Biochemist: The target is the lysozyme inhibitor LprI N-terminal domain-containing protein from Paracoccus sp. SM22M-07.

Target sequence: MLPMLVKPALSQVQCPLPSMAECAIAFGTFSSQMSIDYCVSYLDHEYRNSIIEYVQCVDVDPSLSNAQKDRDTQYAISVYNQSIELFACRLRGDPIC

Starting nanobody, numbered sequentially along the chain: QVQLQESGGGLVQAGGSLRLSCAASGSISIFKDMGWYRQAPGKEREFVAAISRGGSTNYADSVKGRFTISRDNAKNTVYLQMNSLKPEDTAVYYCAVSLYGGDPPVYWGQGTQVTVSS

Backbone model:
């Protein structure tokens, strides 16, 4: 019986891209001050951290060139900023965001 | 959640000066704009001054040239230097934060009393 050598875990796993923050993109106005406070906290903590984790994952990916790392990082920052803009739009009650 | 702590209010004679401070804490990174509002007895709350994270300022006409807003981003603190104070400046002064300049404030401080005697 020949021994099988298995390589260690892959180092080029694609970094998971965060989606838009659900509390910012949900339809309708906020139902309470408590839901506003939740979204503020989520955007400033859990969601912001998910964006940071993605950027850190991209930064250490050996399969990406420096130009590709920069583009993916700028895209993640733009997703974060768009979630904030959609939150602001929802707070104002604008019909189209 | 955001906490805003005002300080520096008090009693001063007309022509005098006061410096207000407001320290912000909590979930504050998304708020680009910090500012001051005031409410005199029997009046509606009115805008006084605001400053963006980048340092752009805006003032109510009634305070231009007398009041100066500034901020220390490292301390998350905004200041209002009030010079040449008049009795009509008597009010409760409120600190507030907004997502962007021109947006309605989302959170308010408890207020600090400023009283200008003749």
């Amino acid at each position: 019986m020949l021994p099988m050598l298995v390589k260690p875990a892959l180092s080029q796993v694609q970094c998971p891209l965060p989606s838009m923050a659900e509390c910012a993109i949900a339809f309708g106005t906020f139902s309470s001050q408590m839901s506003i406070d939740y979204c503020v906290s989520y955007l400033d903590h859990e969601y912001r951290n998910s964006i940071i984790e993605y950027v850190q994952c991209v930064d250490v990916d050996p399969s990406l060139s420096n130009a590709q790392k920069d583009r993916d990082t700028q895209y993640a920052i733009s997703v974060y900023n768009q979630s904030i803009e959609l939150f602001a739009c929802r707070l104002r009650g604008d019909p189209i965001c | 959640q955001v906490q805003l702590q005002e300080s520096g209010g008090g009693l001063v004679q007309a022509g005098g000066s006061l410096r207000l401070s407001c320290a912000a804490s909590g979930s504050i990174s998304i708020f680009k704009d910090m500012g001051w509002y005031r409410q005199a007895p029997g009046k509606e709350r009115e805008f006084v001054a605001a400053i963006s994270r980048g340092g752009s300022t805006n003032y109510a006409d009634s305070v231009k040239g007398r009041f100066t807003i500034s901020r220390d981003n490292a301390k998350n603190t905004v200041y209002l230097q009030m010079n040449s104070l008049k009795p009509e400046d008597t009010a409760v002064y409120y600190c507030a934060v907004s997502l962007y300049g021109g947006d309605p404030p989302v959170y308010w401080g408890q207020g600090t009393q400023v009283t200008v005697s003749s």

How does it sit?

Structural biologist: The prediction cannot place it reliably. Every structure here is computed, and every effect on binding is a judgment from a modelled interface, not a measurement.

Biochemist: With that design as the baseline, do F31W in CDR1 and V106Y in CDR3 reduce binding?

Structural biologist: Yes, they are predicted to. Both enlarge hydrophobic side chains, but the nanobody remains unplaced, so contacts offer no explanation.

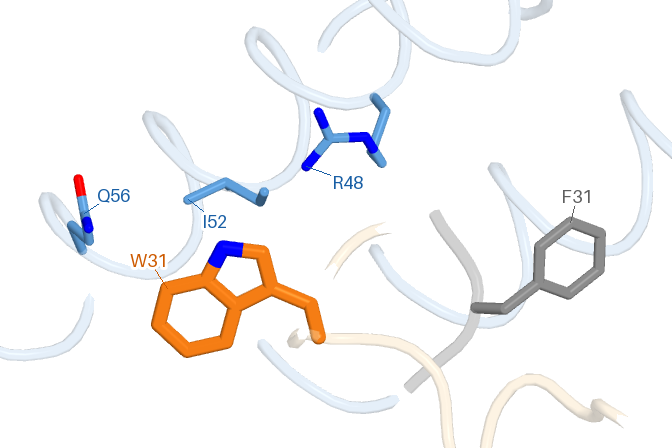
F31W with the old binder overlaid on the new pose near target Arg48, Ile52 and Gln56, with old side chains gray, new ones orange and target residues blue. These views use one predicted model apiece and draw its polar contacts as dashes; a bond that most other predictions lack is treated as absent in the text.

Biochemist: How does F31G look for binding?

Structural biologist: Poor; predicted binding deteriorates. The aromatic ring goes, and there is still no dependable pose to interpret.

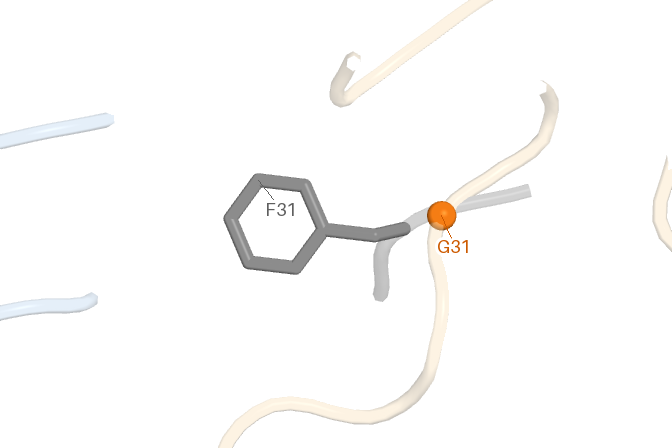
F31G with the old binder overlaid on the new pose and no target residue close enough to draw.

Biochemist: Gain, loss or no change from Y107R in CDR3?

Structural biologist: A predicted loss. A positive charge replaces a ring, but with both designs unplaced, the cause is unclear.

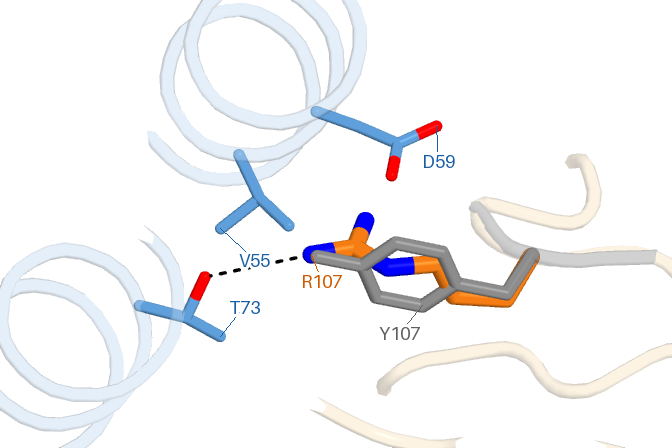
Y107R with the old binder overlaid on the new pose near target Val55, Asp59 and Thr73.

Biochemist: Does the mutant with S27H and L99I show enhanced affinity over the baseline?

Structural biologist: Yes, greatly enhanced in the prediction, and it becomes the baseline. The nanobody now settles against the target's helices. In CDR1, His27 lies against target Ser41 and Asp44 and hydrogen-bonds to both. In CDR3, Ile99 meets target Phe87 and Ala88. Histidine offers polar groups with more reach than serine, and isoleucine suits a nonpolar patch, but the credit cannot be divided between them.

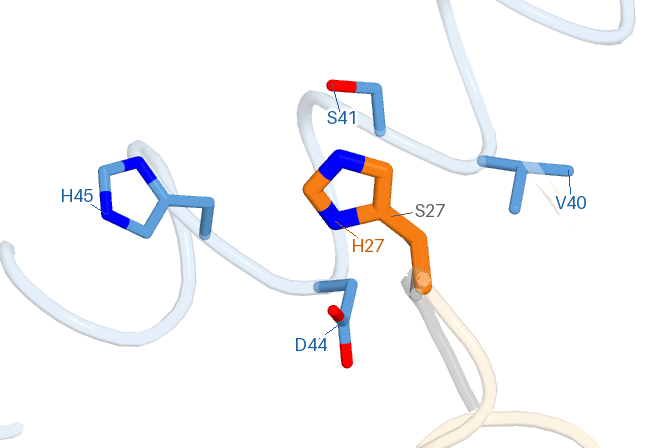
S27H beside target Val40, Ser41, Asp44 and His45.

Biochemist: Do G26A and Y100G reduce binding?

Structural biologist: Yes, sharply, by the prediction, and the pose becomes uncertain. In the baseline, Gly26 in CDR1 only grazes target Asp44, while Tyr100 in CDR3 rests on target Glu85 and Ala88. Losing that ring is a plausible cause, though alanine could also restrict CDR1.

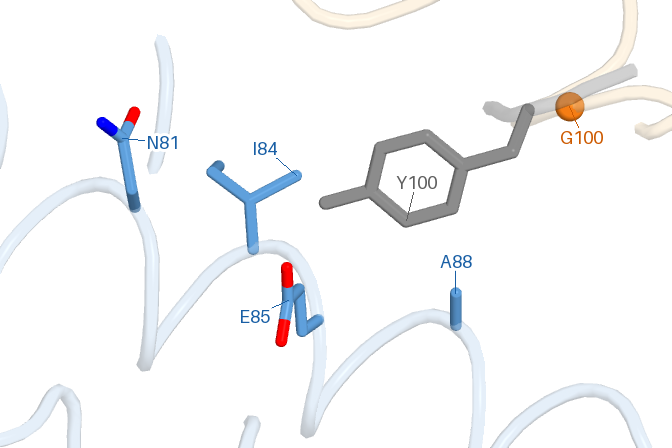
Y100G beside target Asn81, Ile84, Glu85 and Ala88.

Biochemist: How does F31I look?

Structural biologist: Very poor; modelled binding falls steeply and the placement is lost. The baseline's Phe31 leans on target Val40. Isoleucine is also hydrophobic, so I infer that the ring's shape matters.

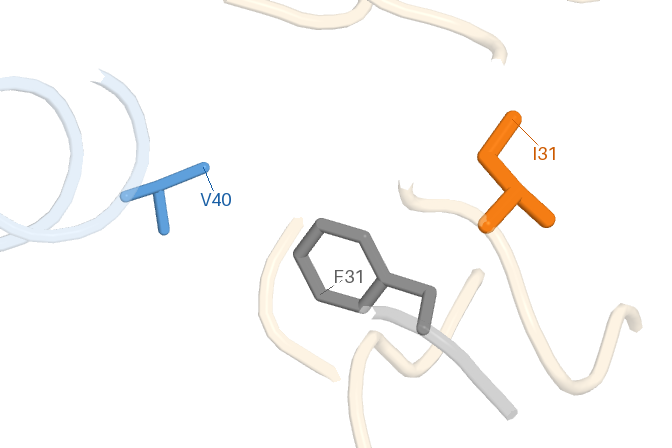
F31I beside target Val40.

Biochemist: Gain, loss or no change from H27L with I30W, both in CDR1?

Structural biologist: A predicted loss, though the pose survives. Trp30 keeps Ile30's contacts with target Val40, Leu43, Ile84 and Phe87, and adds a hydrogen bond to target Tyr80. But Leu27 loses histidine's hold on target Ser41 and Asp44. The binder's Ser29 also loses its hydrogen bonds to Asp44, which binder Ile28 now touches. The broken polar network probably outweighs the new bond, but either edit could contribute.

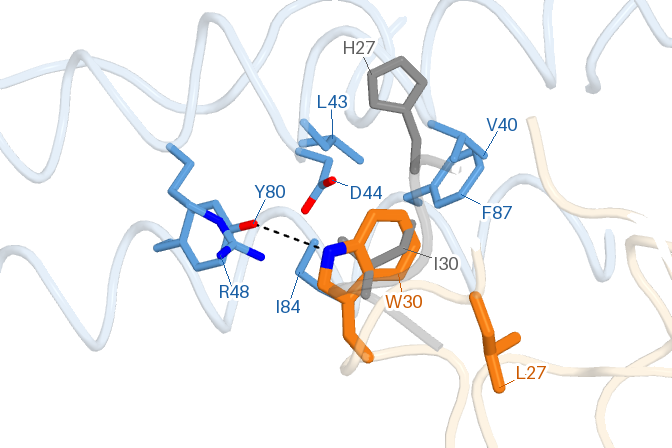
I30W and H27L among target Val40, Leu43, Asp44, Arg48, Tyr80, Ile84 and Phe87.

Biochemist: Does the Y100P mutant show enhanced affinity?

Structural biologist: No, it is predicted to be much diminished, with no reliable placement. Like glycine, proline cannot supply the ring that covers target Glu85 and Ala88, and it also constrains the backbone.

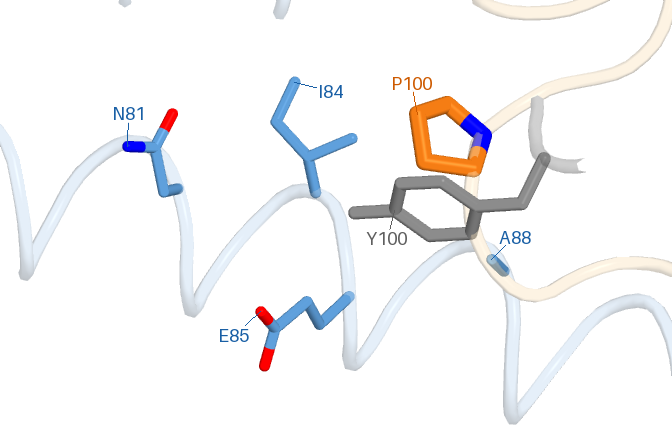
Y100P overlaid on the earlier pose beside target Asn81, Ile84, Glu85 and Ala88.

Biochemist: Does I30Y reduce binding?

Structural biologist: Yes, the computed drop is large and the pose dissolves. Ile30 sits among target Val40, Leu43, Ile84 and Phe87, where a hydroxyl may be unwelcome. Bulk alone is a weak explanation, since the mutant containing tryptophan stays docked.

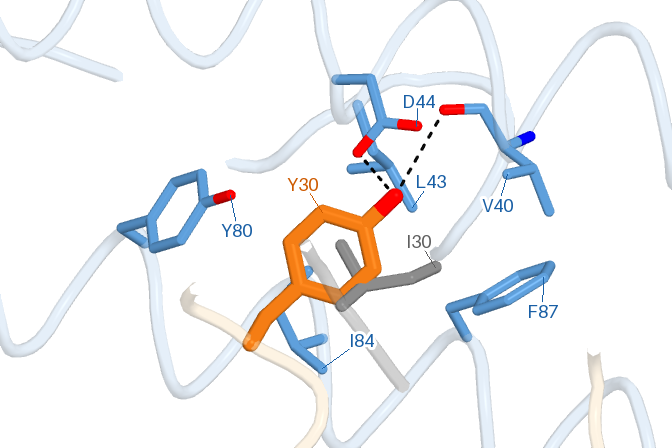
I30Y among target Val40, Leu43, Asp44, Tyr80, Ile84 and Phe87.

Biochemist: How do S29K in CDR1 and P104E in CDR3 look?

Structural biologist: Very poor; expected binding collapses, along with the pose. Ser29 hydrogen-bonds to target Asp44 through both backbone and side chain, and Pro104 rests against target Arg92. The new charges look complementary on paper, but serine's short reach or proline's rigidity may matter more.

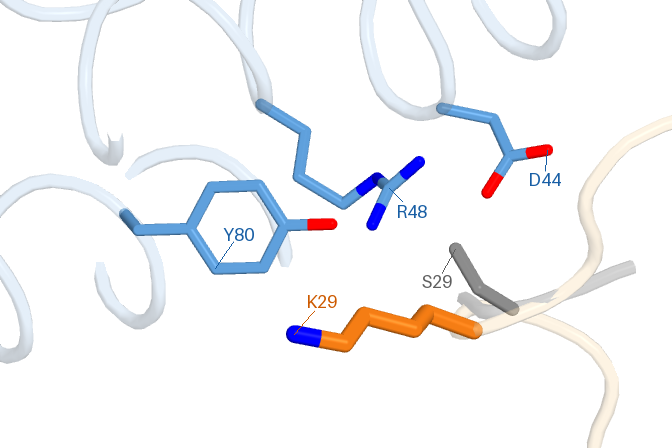
S29K beside target Asp44, Arg48 and Tyr80.

Biochemist: Gain, loss or no change from D33E in CDR1?

Structural biologist: A predicted gain, so it joins the baseline. The side chain lengthens and keeps its charge. Neither version makes lasting contact with the target, so the contacts leave this unexplained.

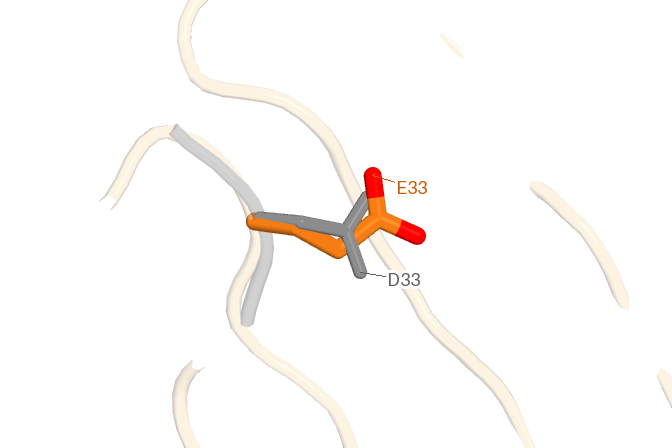
D33E, with no target residue close enough to draw.

Biochemist: Does the Y107N mutant show enhanced affinity?

Structural biologist: No, modelled affinity is greatly diminished and the docking becomes unreliable. Tyr107 hydrogen-bonds to target Asp37 and lies across both Asp37 and Val40. Asparagine can donate a hydrogen bond, but probably lacks the reach and surface.

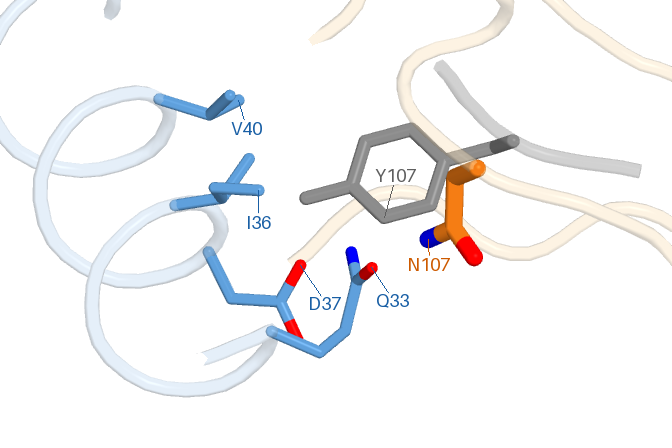
Y107N beside target Gln33, Ile36, Asp37 and Val40.

Biochemist: Do P104I and Y107I reduce binding?

Structural biologist: Yes, heavily in the prediction, leaving no settled pose. Isoleucine lacks Pro104's rigidity beside target Arg92 and cannot make Tyr107's hydrogen bond to target Asp37. Either could be responsible.

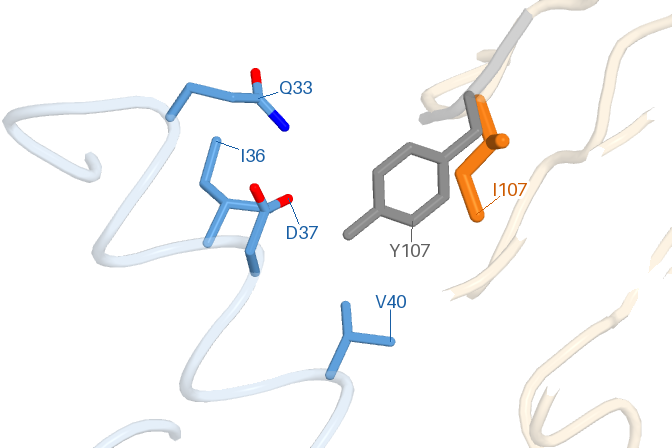
Y107I overlaid on the earlier pose beside target Gln33, Ile36, Asp37 and Val40.

Biochemist: How does Y100F look?

Structural biologist: Poor; predicted binding deteriorates, although the nanobody stays docked. Phe100 keeps the contacts with target Glu85 and Ala88 and adds Ile84, while binder Asp103 loses its packing against target Arg92. The ring seems to do much of the work. Tyrosine's hydroxyl has no identified hydrogen bond, but may help position the loop.

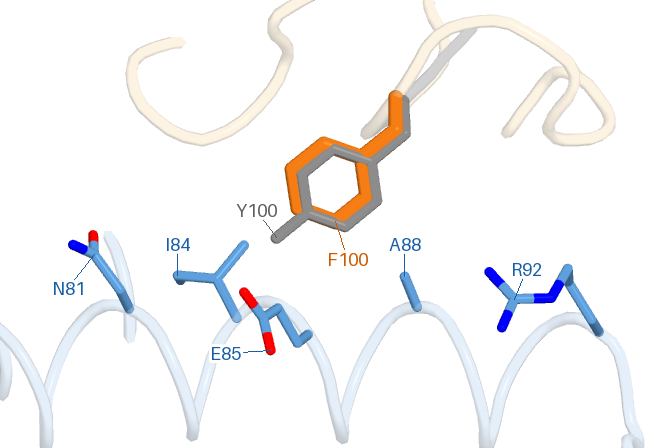
Y100F beside target Asn81, Ile84, Glu85, Ala88 and Arg92.

Biochemist: Gain, loss or no change from I30M with D103Y?

Structural biologist: A large predicted loss, with the placement now doubtful. Methionine puts a more flexible chain where Ile30 meets the target's hydrophobic cluster, and tyrosine removes the charge behind Asp103's salt bridge to target Arg92. Their effects cannot be separated.

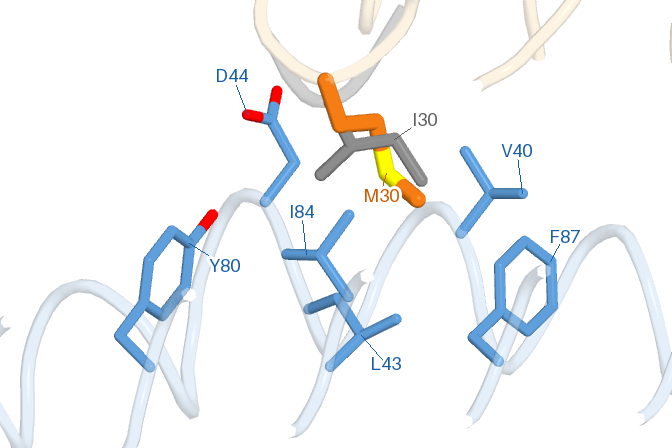
I30M among target Val40, Leu43, Asp44, Tyr80, Ile84 and Phe87.

Biochemist: Does the Y107E mutant show enhanced affinity?

Structural biologist: No, computed affinity is far lower and the pose is lost. Glutamate would bring a negative charge toward target Asp37 and give up the ring against Val40. Since neutral asparagine also fares badly, losing tyrosine probably matters beyond any repulsion.

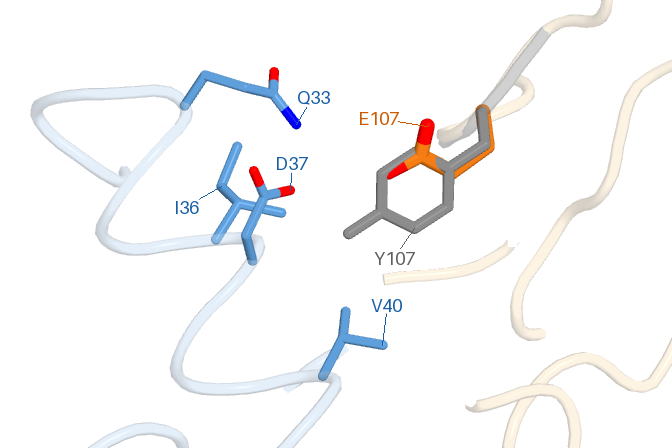
Y107E overlaid on the earlier pose beside target Gln33, Ile36, Asp37 and Val40.

Biochemist: Does K32Q in CDR1 reduce binding?

Structural biologist: No, it increases predicted binding, and the edit is kept. It removes a positive charge, but neither lysine nor glutamine touches the target consistently, so any benefit is presumably indirect.

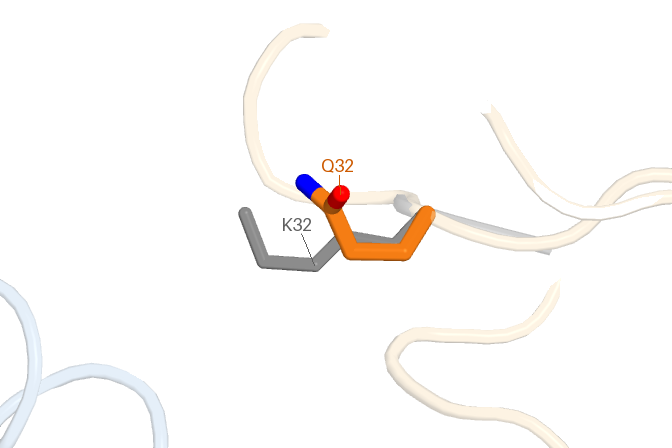
K32Q, with no target residue close enough to draw.

Biochemist: Which design comes out best?

Structural biologist: The one carrying S27H, K32Q, D33E and L99I. Its interface is confidently modelled, and its predicted binding is far better than the starting design's.

Final sequence: QVQLQESGGGLVQAGGSLRLSCAASGHISIFQEMGWYRQAPGKEREFVAAISRGGSTNYADSVKGRFTISRDNAKNTVYLQMNSLKPEDTAVYYCAVSIYGGDPPVYWGQGTQVTVSS

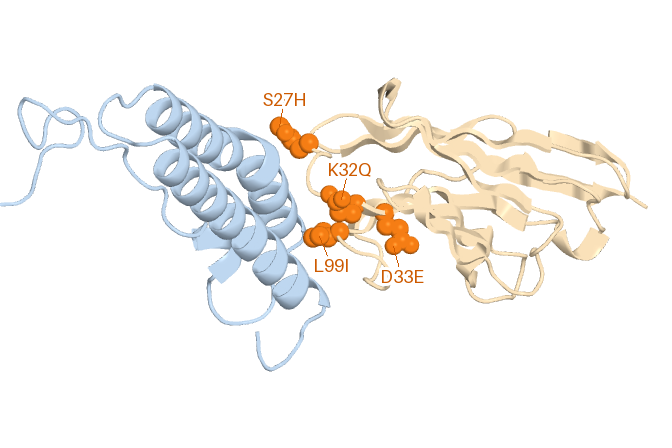
The final complex, with the target pale blue, the binder pale orange and the side chains that differ from the start as orange spheres.

Biochemist: So what does this target want from a binder?

Structural biologist: The predictions favor nonpolar packing on its helices, supported by well-placed polar contacts. The binder's Ile30, Phe31 and Ile99 supply hydrophobic side chains for target Val40, Leu43, Ile84, Phe87 and Ala88. Binder His27 and Ser29 supply hydrogen bonds to target Asp44, with His27 also reaching Ser41.

In CDR3, tyrosine is favored at 100, over target Glu85 and Ala88, and at 107, where it combines packing with a hydrogen bond to target Asp37. Acidic Asp103 and rigid Pro104 meet target Arg92, though neither is edited alone. Away from direct contact, the binder does better with Gln32 and Glu33.

The predictions argue against removing the rings at binder positions 31, 100 and 107, putting tyrosine at 30, or trading away the hydrogen bonds to Asp44. An added contact may not repay the ones it displaces.